# Mutational analysis of a minibinder against a Methylocystis parvus protein

An arginine on one strand of the target offered a binder two kinds of chemistry: a charged tip for polar partners and a long aliphatic stem for nonpolar ones. The target was an invasion associated locus B family protein from Methylocystis parvus, possibly a single domain of it, and the binder was a 69-residue minibinder with three helices.

Target sequence: MKGVVFATAIAVLSFASANAKTVWSVERVPMIEARPSEPESDADLRAICFDGHVAVRIGGAIGVGKGNGEPVSVKIEGDGKSAKVQGVSKTTPDVEMTGGTELVTDLPLDSPAAEILFSGKVVKIVTPDQKTHTLFDADSSGAAKKFLKQCKG

Starting binder sequence: MLSDEELELYIKAIVKFAYGAKDIVMIGKNPELIEEAVKEIIKLAEKFGIYSDKIPDIVVNYLKEEAAQ

Backbone model:
Amino acid sequence: MKGVVFATAIAVLSFASANAKTVWSVERVPMIEARPSEPESDADLRAICFDGHVAVRIGGAIGVGKGNGEPVSVKIEGDGKSAKVQGVSKTTPDVEMTGGTELVTDLPLDSPAAEILFSGKVVKIVTPDQKTHTLFDADSSGAAKKFLKQCKG
Amino acid sequence: MLSDEELELYIKAIVKFAYGAKDIVMIGKNPELIEEAVKEIIKLAEKFGIYSDKIPDIVVNYLKEEAAQ
Repeated sequence: MKGVVFATAIAVLSFASANAKTVWSVERVPMIEARPSEPESDADLRAICFDGHVAVRIGGAIGVGKGNGEPVSVKIEGDGKSAKVQGVSKTTPDVEMTGGTELVTDLPLDSPAAEILFSGKVVKIVTPDQKTHTLFDADSSGAAKKFLKQCKG
Repeated sequence: MLSDEELELYIKAIVKFAYGAKDIVMIGKNPELIEEAVKEIIKLAEKFGIYSDKIPDIVVNYLKEEAAQ
């Protein structure tokens, strides 16, 4: 008898509307982001497609690696699937820096990782320190599907 | 191939891809950060197959507009 299955208690504990915490948007030039609903929050996903690929930046609100341009690898999980994502860790440019770090890479649009990222489902990330975070919530707006259609022409 | 209007929209999207909305405001208030952002956006645009001598002005104008709001 787990308090976790006690979804009522979890719902009370996550009273802060956790289900509405990700705002998805897509631009006419195909660029998509998923960010926390709090004003001025950094995005956990920004992506732009080019030539059958998608350039992605992920995990900036969580932190991925040291931000020195070094290779990093994470695992993403969503829609009952998982995939490794390899890239480099970068900081955003910032003069005063408590700056975030994020994973930067390019993915083929038909790769397993891209399928998970743009599935419209909740995605979790296992960062290099082996901790699991929610990367973003499910996309009820249909922005991810629209983005993929725009990327394919 | 891109019209001036299409180029502007594309470059603004690349800026939003490279930086978050809050970072855009902070960058736009600091001339040294603007200069670095211009260099980064030119590199990203070239990666995406976009070449134009108008890119620096588009980036500077956009960043300054966002910081002034």

That arginine, the target's R57, lay against the binder's F17 and formed a salt bridge with the binder's E40. Every structure and every change in binding described here was predicted by computation, and none was confirmed experimentally. Each mutant was built on the incumbent, the best design so far, and its mutations were carried forward only if it displaced that design.

## 1. L44->Y/K47->M

On the binder's third helix, L44 grazed the target's R57, while K47 lay against the target's F50 and formed a salt bridge with its D106. In the L44->Y/K47->M mutant, the predicted association was weaker than in the starting design. No reliable pose emerged. Methionine could not keep the salt bridge and tyrosine may have crowded the site, but their effects were not separable.

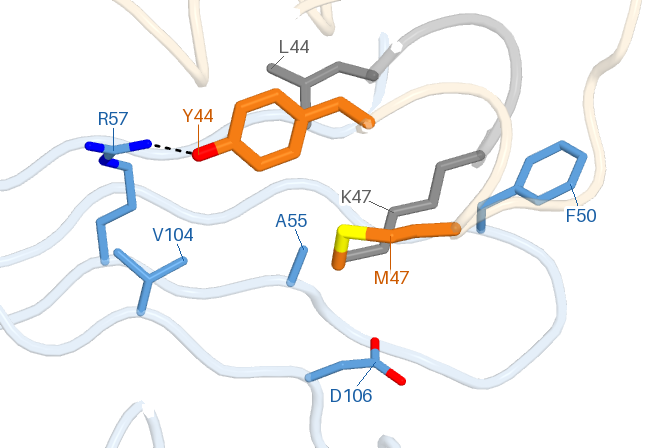
Binder mutations L44->Y/K47->M near target F50, R57 and D106, with old side chains gray, new ones orange and target residues blue. Throughout, dashed lines are the polar contacts of just the one model drawn; the text goes by what most predictions agree on, which may be fewer bonds.

## 2. F17->W

F17, on the binder's first helix, rested against the target's R46, A47, I48, A55, V56 and R57, and made a backbone hydrogen bond to R46. For F17->W, the forecast was poorer binding. The mutant could not be placed with confidence, perhaps because the larger indole did not fit such close surroundings.

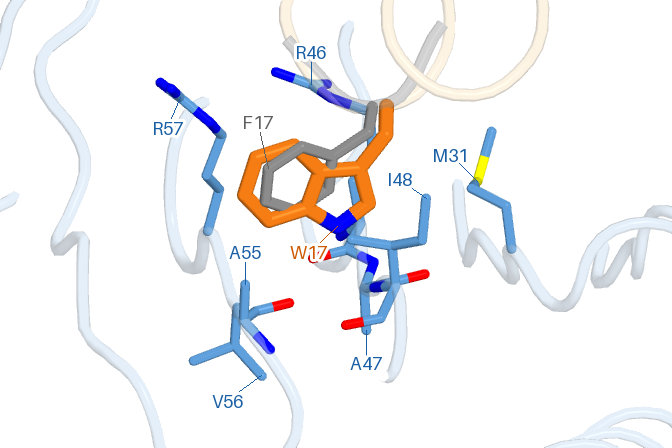
F17->W laid onto the earlier pose, among target M31, R46, I48 and R57.

## 3. A13->L/N30->M

The binder's first-helix A13 sat against the target's V29, and its loop residue N30 only brushed the target's V95. Set against the incumbent, A13->L/N30->M was predicted to bind far more weakly. Its placement was uncertain. Leucine may have needed more room than alanine had, although a cost from methionine could not be excluded.

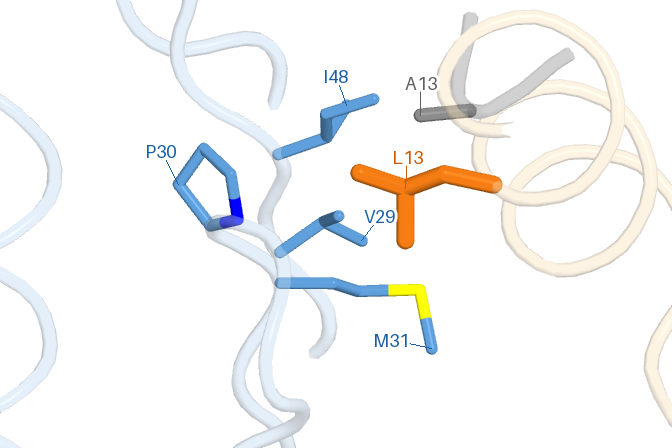
A13->L near target V29, P30, M31 and I48.

## 4. Y19->R

The binder's Y19, on the first helix, lay against P93 in a target loop. Modelling indicated that Y19->R weakened the interface. Arginine still reached the proline, but the binder's F17 lost its backbone hydrogen bond to the target's R46. A flat aromatic ring probably suited proline better than a flexible, charged chain did.

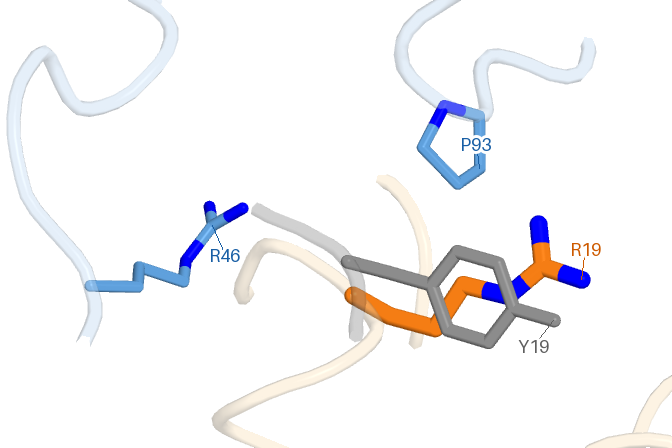
Y19->R beside target R46 and P93.

## 5. Y19->I/L33->M

The binder's Y19 and third-helix L33 contacted the target's P93 and V95, respectively. Introducing Y19->I/L33->M sharply lowered the predicted affinity. No dependable pose was found. Both replacements were nonpolar, which suggested that shape mattered beyond hydrophobicity in at least one position.

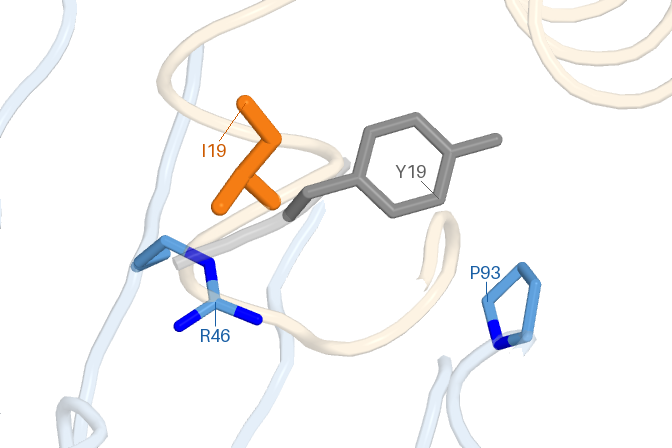
Y19->I laid onto the earlier pose, beside target R46 and P93.

## 6. F17->A/E46->K

The binder's F17 spanned the target's strands around I48 and R57, whereas its third-helix E46 had no stable partner on the target. In the F17->A/E46->K mutant, computed binding was much weaker than in the incumbent. The pose was unresolved. Removing so well connected a ring was the likelier cause, though the charge reversal was not tested alone.

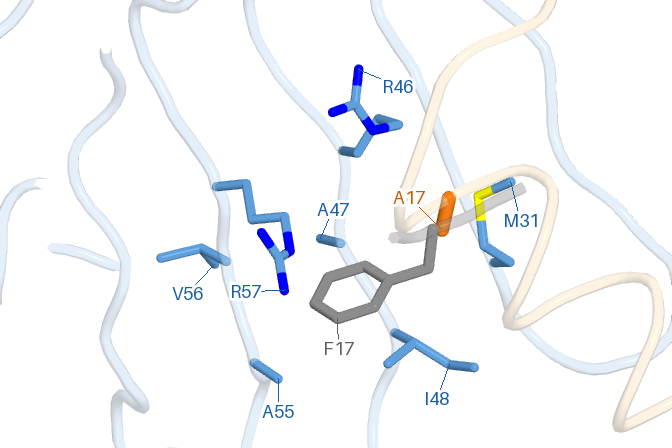
F17->A laid onto the earlier pose, among target R46, I48, A55 and R57.

## 7. Y10->E/E40->D

The binder's first-helix Y10 covered the target's V29, and its third-helix E40 paired with the target's R57. The expectation for Y10->E/E40->D was worse binding. No trustworthy arrangement was obtained. Glutamate was plausibly a poor neighbour for valine, and the shorter aspartate may have fallen short of the arginine.

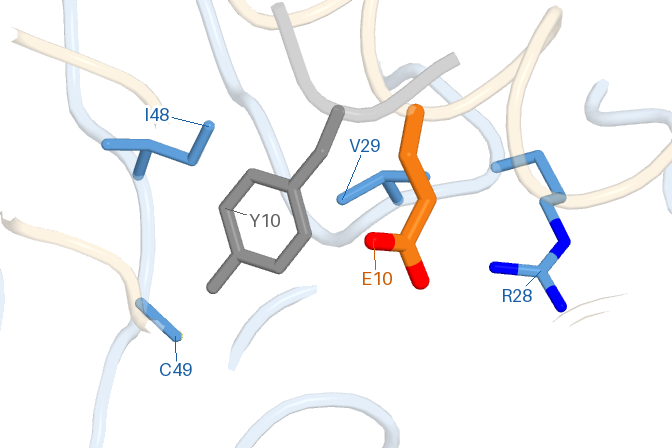
Y10->E near target R28, V29, I48 and C49.

## 8. D23->G

D23, on the binder's second helix, held its negative charge close to that of the target's D42. Compared with the incumbent, D23->G was predicted to bind more tightly, and it became the new incumbent.

Glycine only skimmed the target's P93, so the gain probably came from relieving repulsion and letting neighbours settle. The binder's F17 reached the target's M31, its M26 met P93, and its A18 gained a backbone hydrogen bond to R57. The binder's K16 left M31, and its E40 gave up the salt bridge to R57.

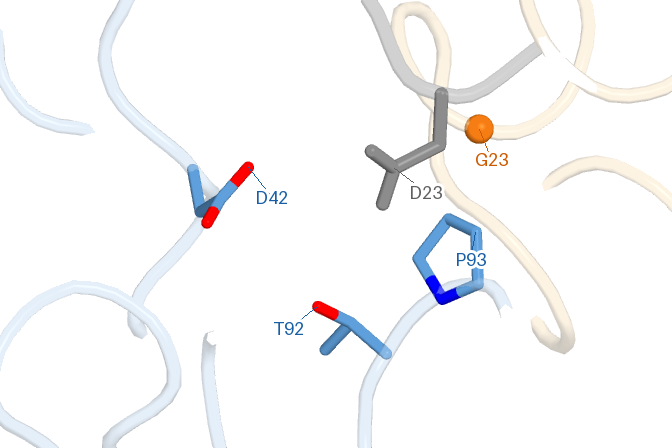
D23->G near target D42, T92 and P93.

## 9. Y10->M/A18->Q

The binder's Y10 lay on the target's V29, and its first-helix A18 made backbone hydrogen bonds to the target's R46 and R57. According to the model, Y10->M/A18->Q loosened the interface. Methionine kept the valine contact, and glutamine bonded to R57, but the backbone bonds disappeared. A side-chain bond may have been a poor substitute, or the missing ring may have mattered.

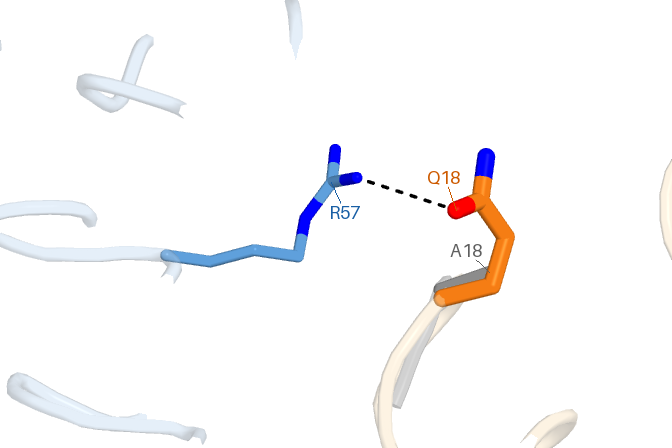
A18->Q beside target R57.

## 10. F48->Y

F48, on the binder's third helix, nestled against the target's I48, F50 and A55. Introducing F48->Y reduced the computed affinity. Tyrosine kept I48 and F50 but lost A55, and backbone bonds from the binder's K16 and A18 to the target vanished. The hydroxyl was presumably hard to accommodate in this nonpolar patch and shifted the binder.

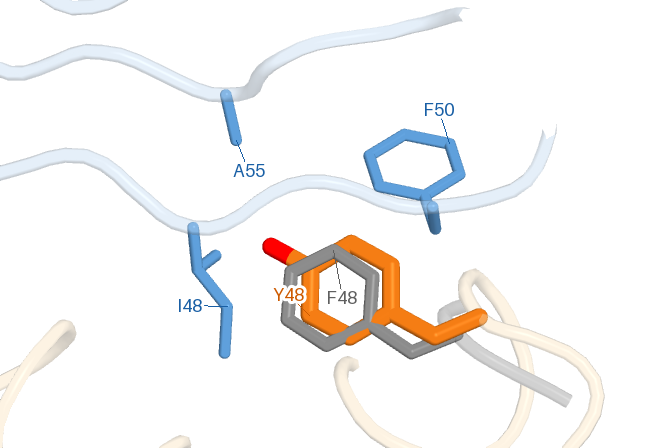
F48->Y against target I48, F50 and A55.

## 11. F48->W

The same binder phenylalanine, facing the target's I48, F50 and A55, was next exchanged for tryptophan. In the F48->W mutant, predicted binding was weaker than in the incumbent. The indole retained those partners, yet the binder's K16 and A18 lost their backbone bonds to the target's R46, and its F17 left M31. As with tyrosine, added bulk seemed to disturb the first helix.

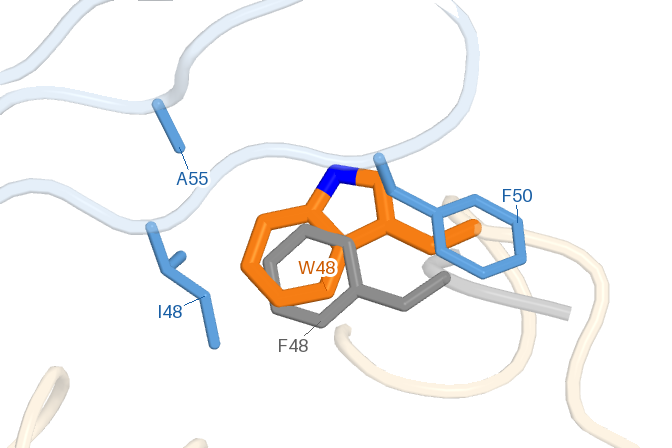
F48->W against target I48, F50 and A55.

## 12. A18->L/G23->S

The binder's A18 bonded through the backbone to the target's R46 and R57, while its G23 lightly touched the target's P93. The prediction for A18->L/G23->S was poorer binding. Serine formed hydrogen bonds with the target's P93 and D94, but leucine merely grazed R57 and P93, and the backbone bonds of binder positions 17 and 18 were lost. Like glutamine, leucine may have been too large, though neither was tested alone.

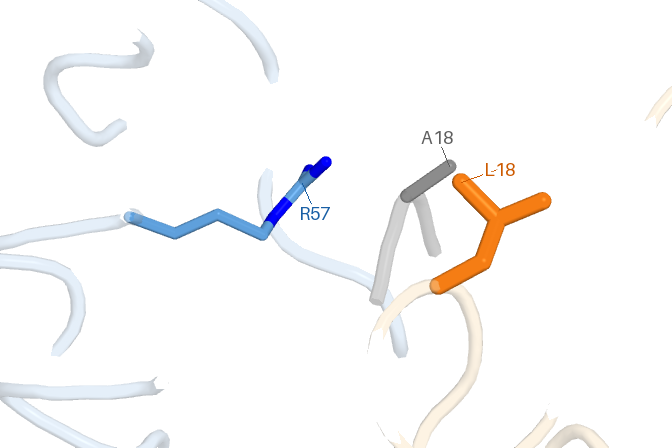
A18->L beside target R57.

## 13. Y10->K/G23->E

The binder's Y10 rested on the target's V29, and its G23 bordered the target's P93. Relative to the incumbent, Y10->K/G23->E was expected to bind far more weakly. Lysine moved to the target's F50, glutamate hardly engaged P93, and the binder's F17 lost its backbone bond to R46. Losing the ring and restoring an acid near the target's D42 could both have contributed.

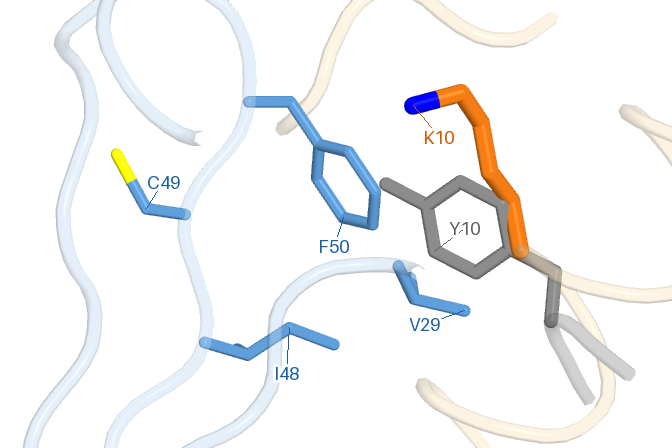
Y10->K near target V29, I48, C49 and F50.

## 14. L9->E/K16->R

On the binder's first helix, L9 made only glancing contact with the target's V29. The binder's K16 lay against the target's E27, formed a salt bridge with it, and made a backbone bond to R46. Modelling indicated that L9->E/K16->R strengthened the interface, and both mutations were carried forward.

Glutamate formed a salt bridge with the target's R28 and leaned on V29. Arginine kept the E27 bridge, although binder positions 16 and 18 lost their backbone bonds to R46. The added charge pair was a plausible explanation, but neither mutation was isolated.

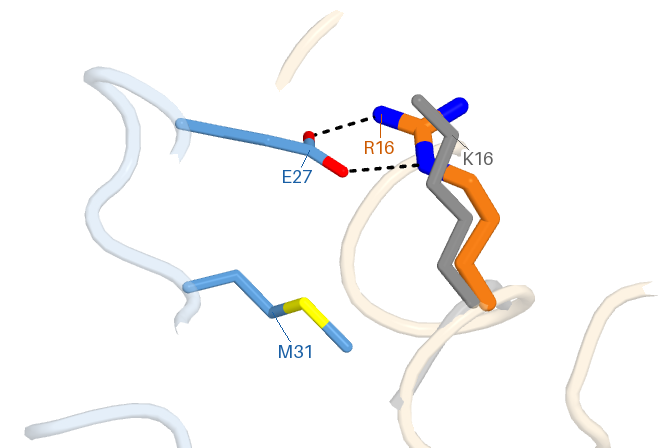
K16->R near target E27 and M31.

## 15. F17->Y/M26->A

The binder's F17 lay among the target's M31, R46 to I48 and A55 to R57, and its second-helix M26 touched the target's P93 and D94. Introducing F17->Y/M26->A raised the predicted affinity, and this mutant became the incumbent.

Tyrosine preserved the ring's contacts and added a hydrogen bond to the target's R57, while alanine met P93, D94 and V95. The binder's R16 and A18 regained backbone bonds to R46. The hydroxyl and a closer approach to the loop may each have helped.

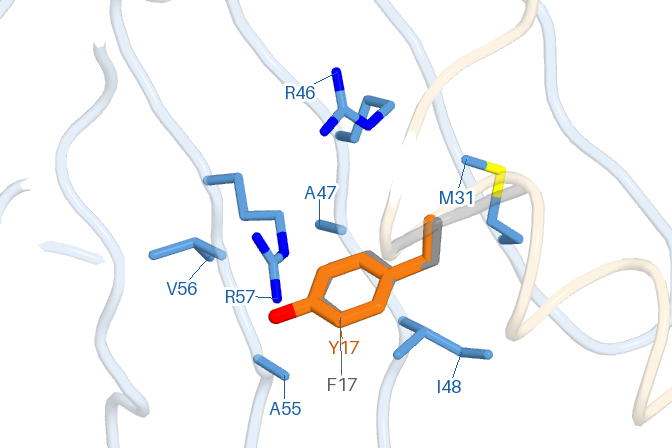
F17->Y among target M31, R46, I48, A55 and R57.

## 16. Y17->F/K47->M

The binder's Y17 was hydrogen-bonded to the target's R57, and its K47 engaged the target's F50 and D106. In the Y17->F/K47->M mutant, modelled binding was much weaker than in the incumbent. Phenylalanine lost M31 and bonded to R57 through the backbone instead, methionine made no lasting contact, and the binder's R16 and A18 lost their bonds to R46. Removing the hydroxyl and the salt bridge probably explained the decline, in unknown proportions.

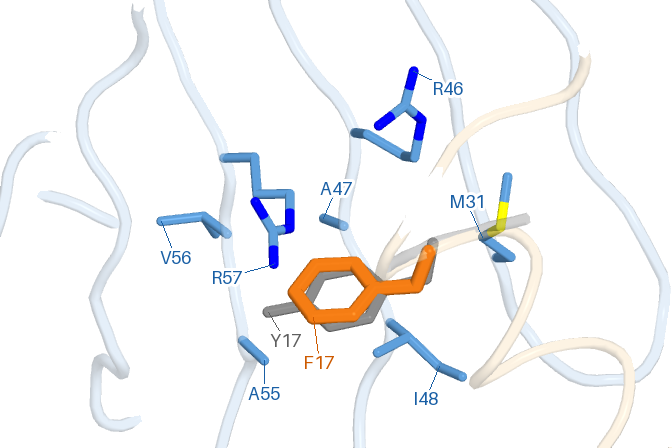
Y17->F among target M31, R46, I48, A55 and R57.

## 17. Y10->N

The binder's Y10 still lay against the target's V29. For Y10->N, the forecast was far worse binding. Asparagine also touched the valine, so the contacts did not explain the size of the loss. A broad aromatic surface may have been needed, consistent with the decline of every mutant that replaced this tyrosine.

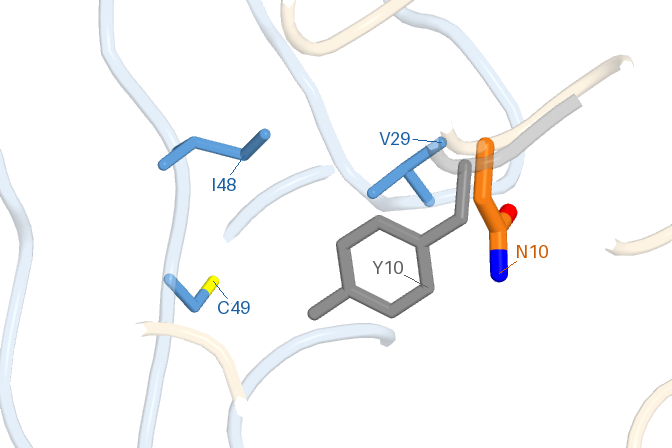
Y10->N near target V29, I48 and C49.

## 18. I50->V

I50, in a binder loop, had no persistent contact with the target. The I50->V mutant and the incumbent were predicted to bind about equally well, and the incumbent was retained. Valine likewise stayed clear of the target, which probably made the change tolerable, although the binder's Y10 gained a contact with the target's I48.

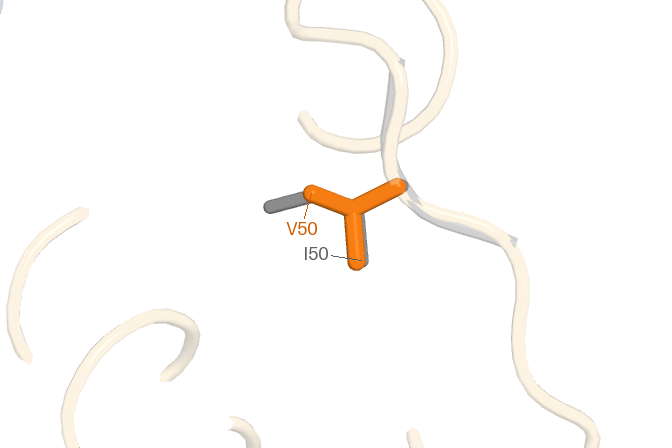
I50->V with the old binder laid onto the new pose and no target residue near enough to draw.

## 19. E9->G/Y19->N

The binder's E9 paired with the target's R28, and its Y19 covered the target's P93. The model indicated that E9->G/Y19->N greatly weakened the interface. Glycine only brushed the target's V29, asparagine scarcely reached R46 and P93, and the binder's Y17 lost its hydrogen bond to R57. Loss of the salt bridge, loss of the ring and glycine's poor helix propensity were all possible causes.

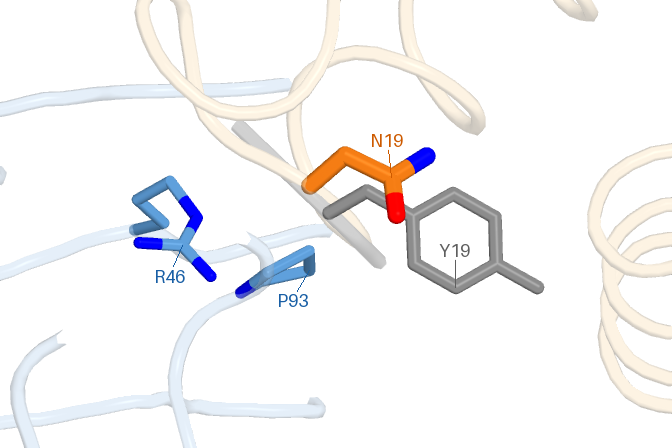
Y19->N beside target R46 and P93.

## What the predictions favored

The best design overall was mutant 15, which carried L9->E/K16->R/F17->Y/D23->G/M26->A and was predicted to bind far better than the starting design, with a confidently modelled interface.

Final binder sequence: MLSDEELEEYIKAIVRYAYGAKGIVAIGKNPELIEEAVKEIIKLAEKFGIYSDKIPDIVVNYLKEEAAQ

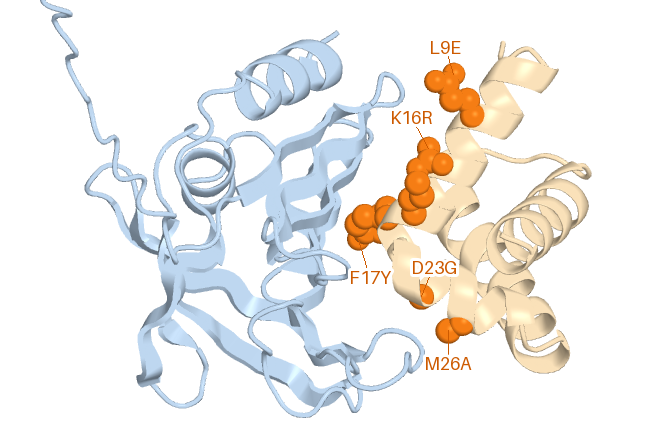
The final complex, with the target pale blue, the binder pale orange and side chains differing from the start as orange spheres.

The predictions favored an interface built on aromatic side chains. Binder position 17 suited tyrosine or phenylalanine against the target's strands, with tyrosine able to bond to R57. Position 48 preferred phenylalanine against the target's I48, F50 and A55, and positions 10 and 19 preferred tyrosine over the target's V29 and P93.

Complementary charges accompanied these rings: an acid at binder position 9 for the target's R28, arginine at 16 for E27, and lysine at 47 for D106. The better designs also had small residues where the chains came close, with alanine at binder positions 13, 18 and 26 and glycine at 23. Apart from the glycine, support for these charged and small residues came from paired mutations and was less certain.

The predictions disfavored an acid at binder position 23 near the target's D42, tryptophan at 17, larger rings at 48, and removal of the rings at 10, 17 or 19. Side chains that displaced the backbone hydrogen bonds to the target's R46 and R57 were usually also best avoided.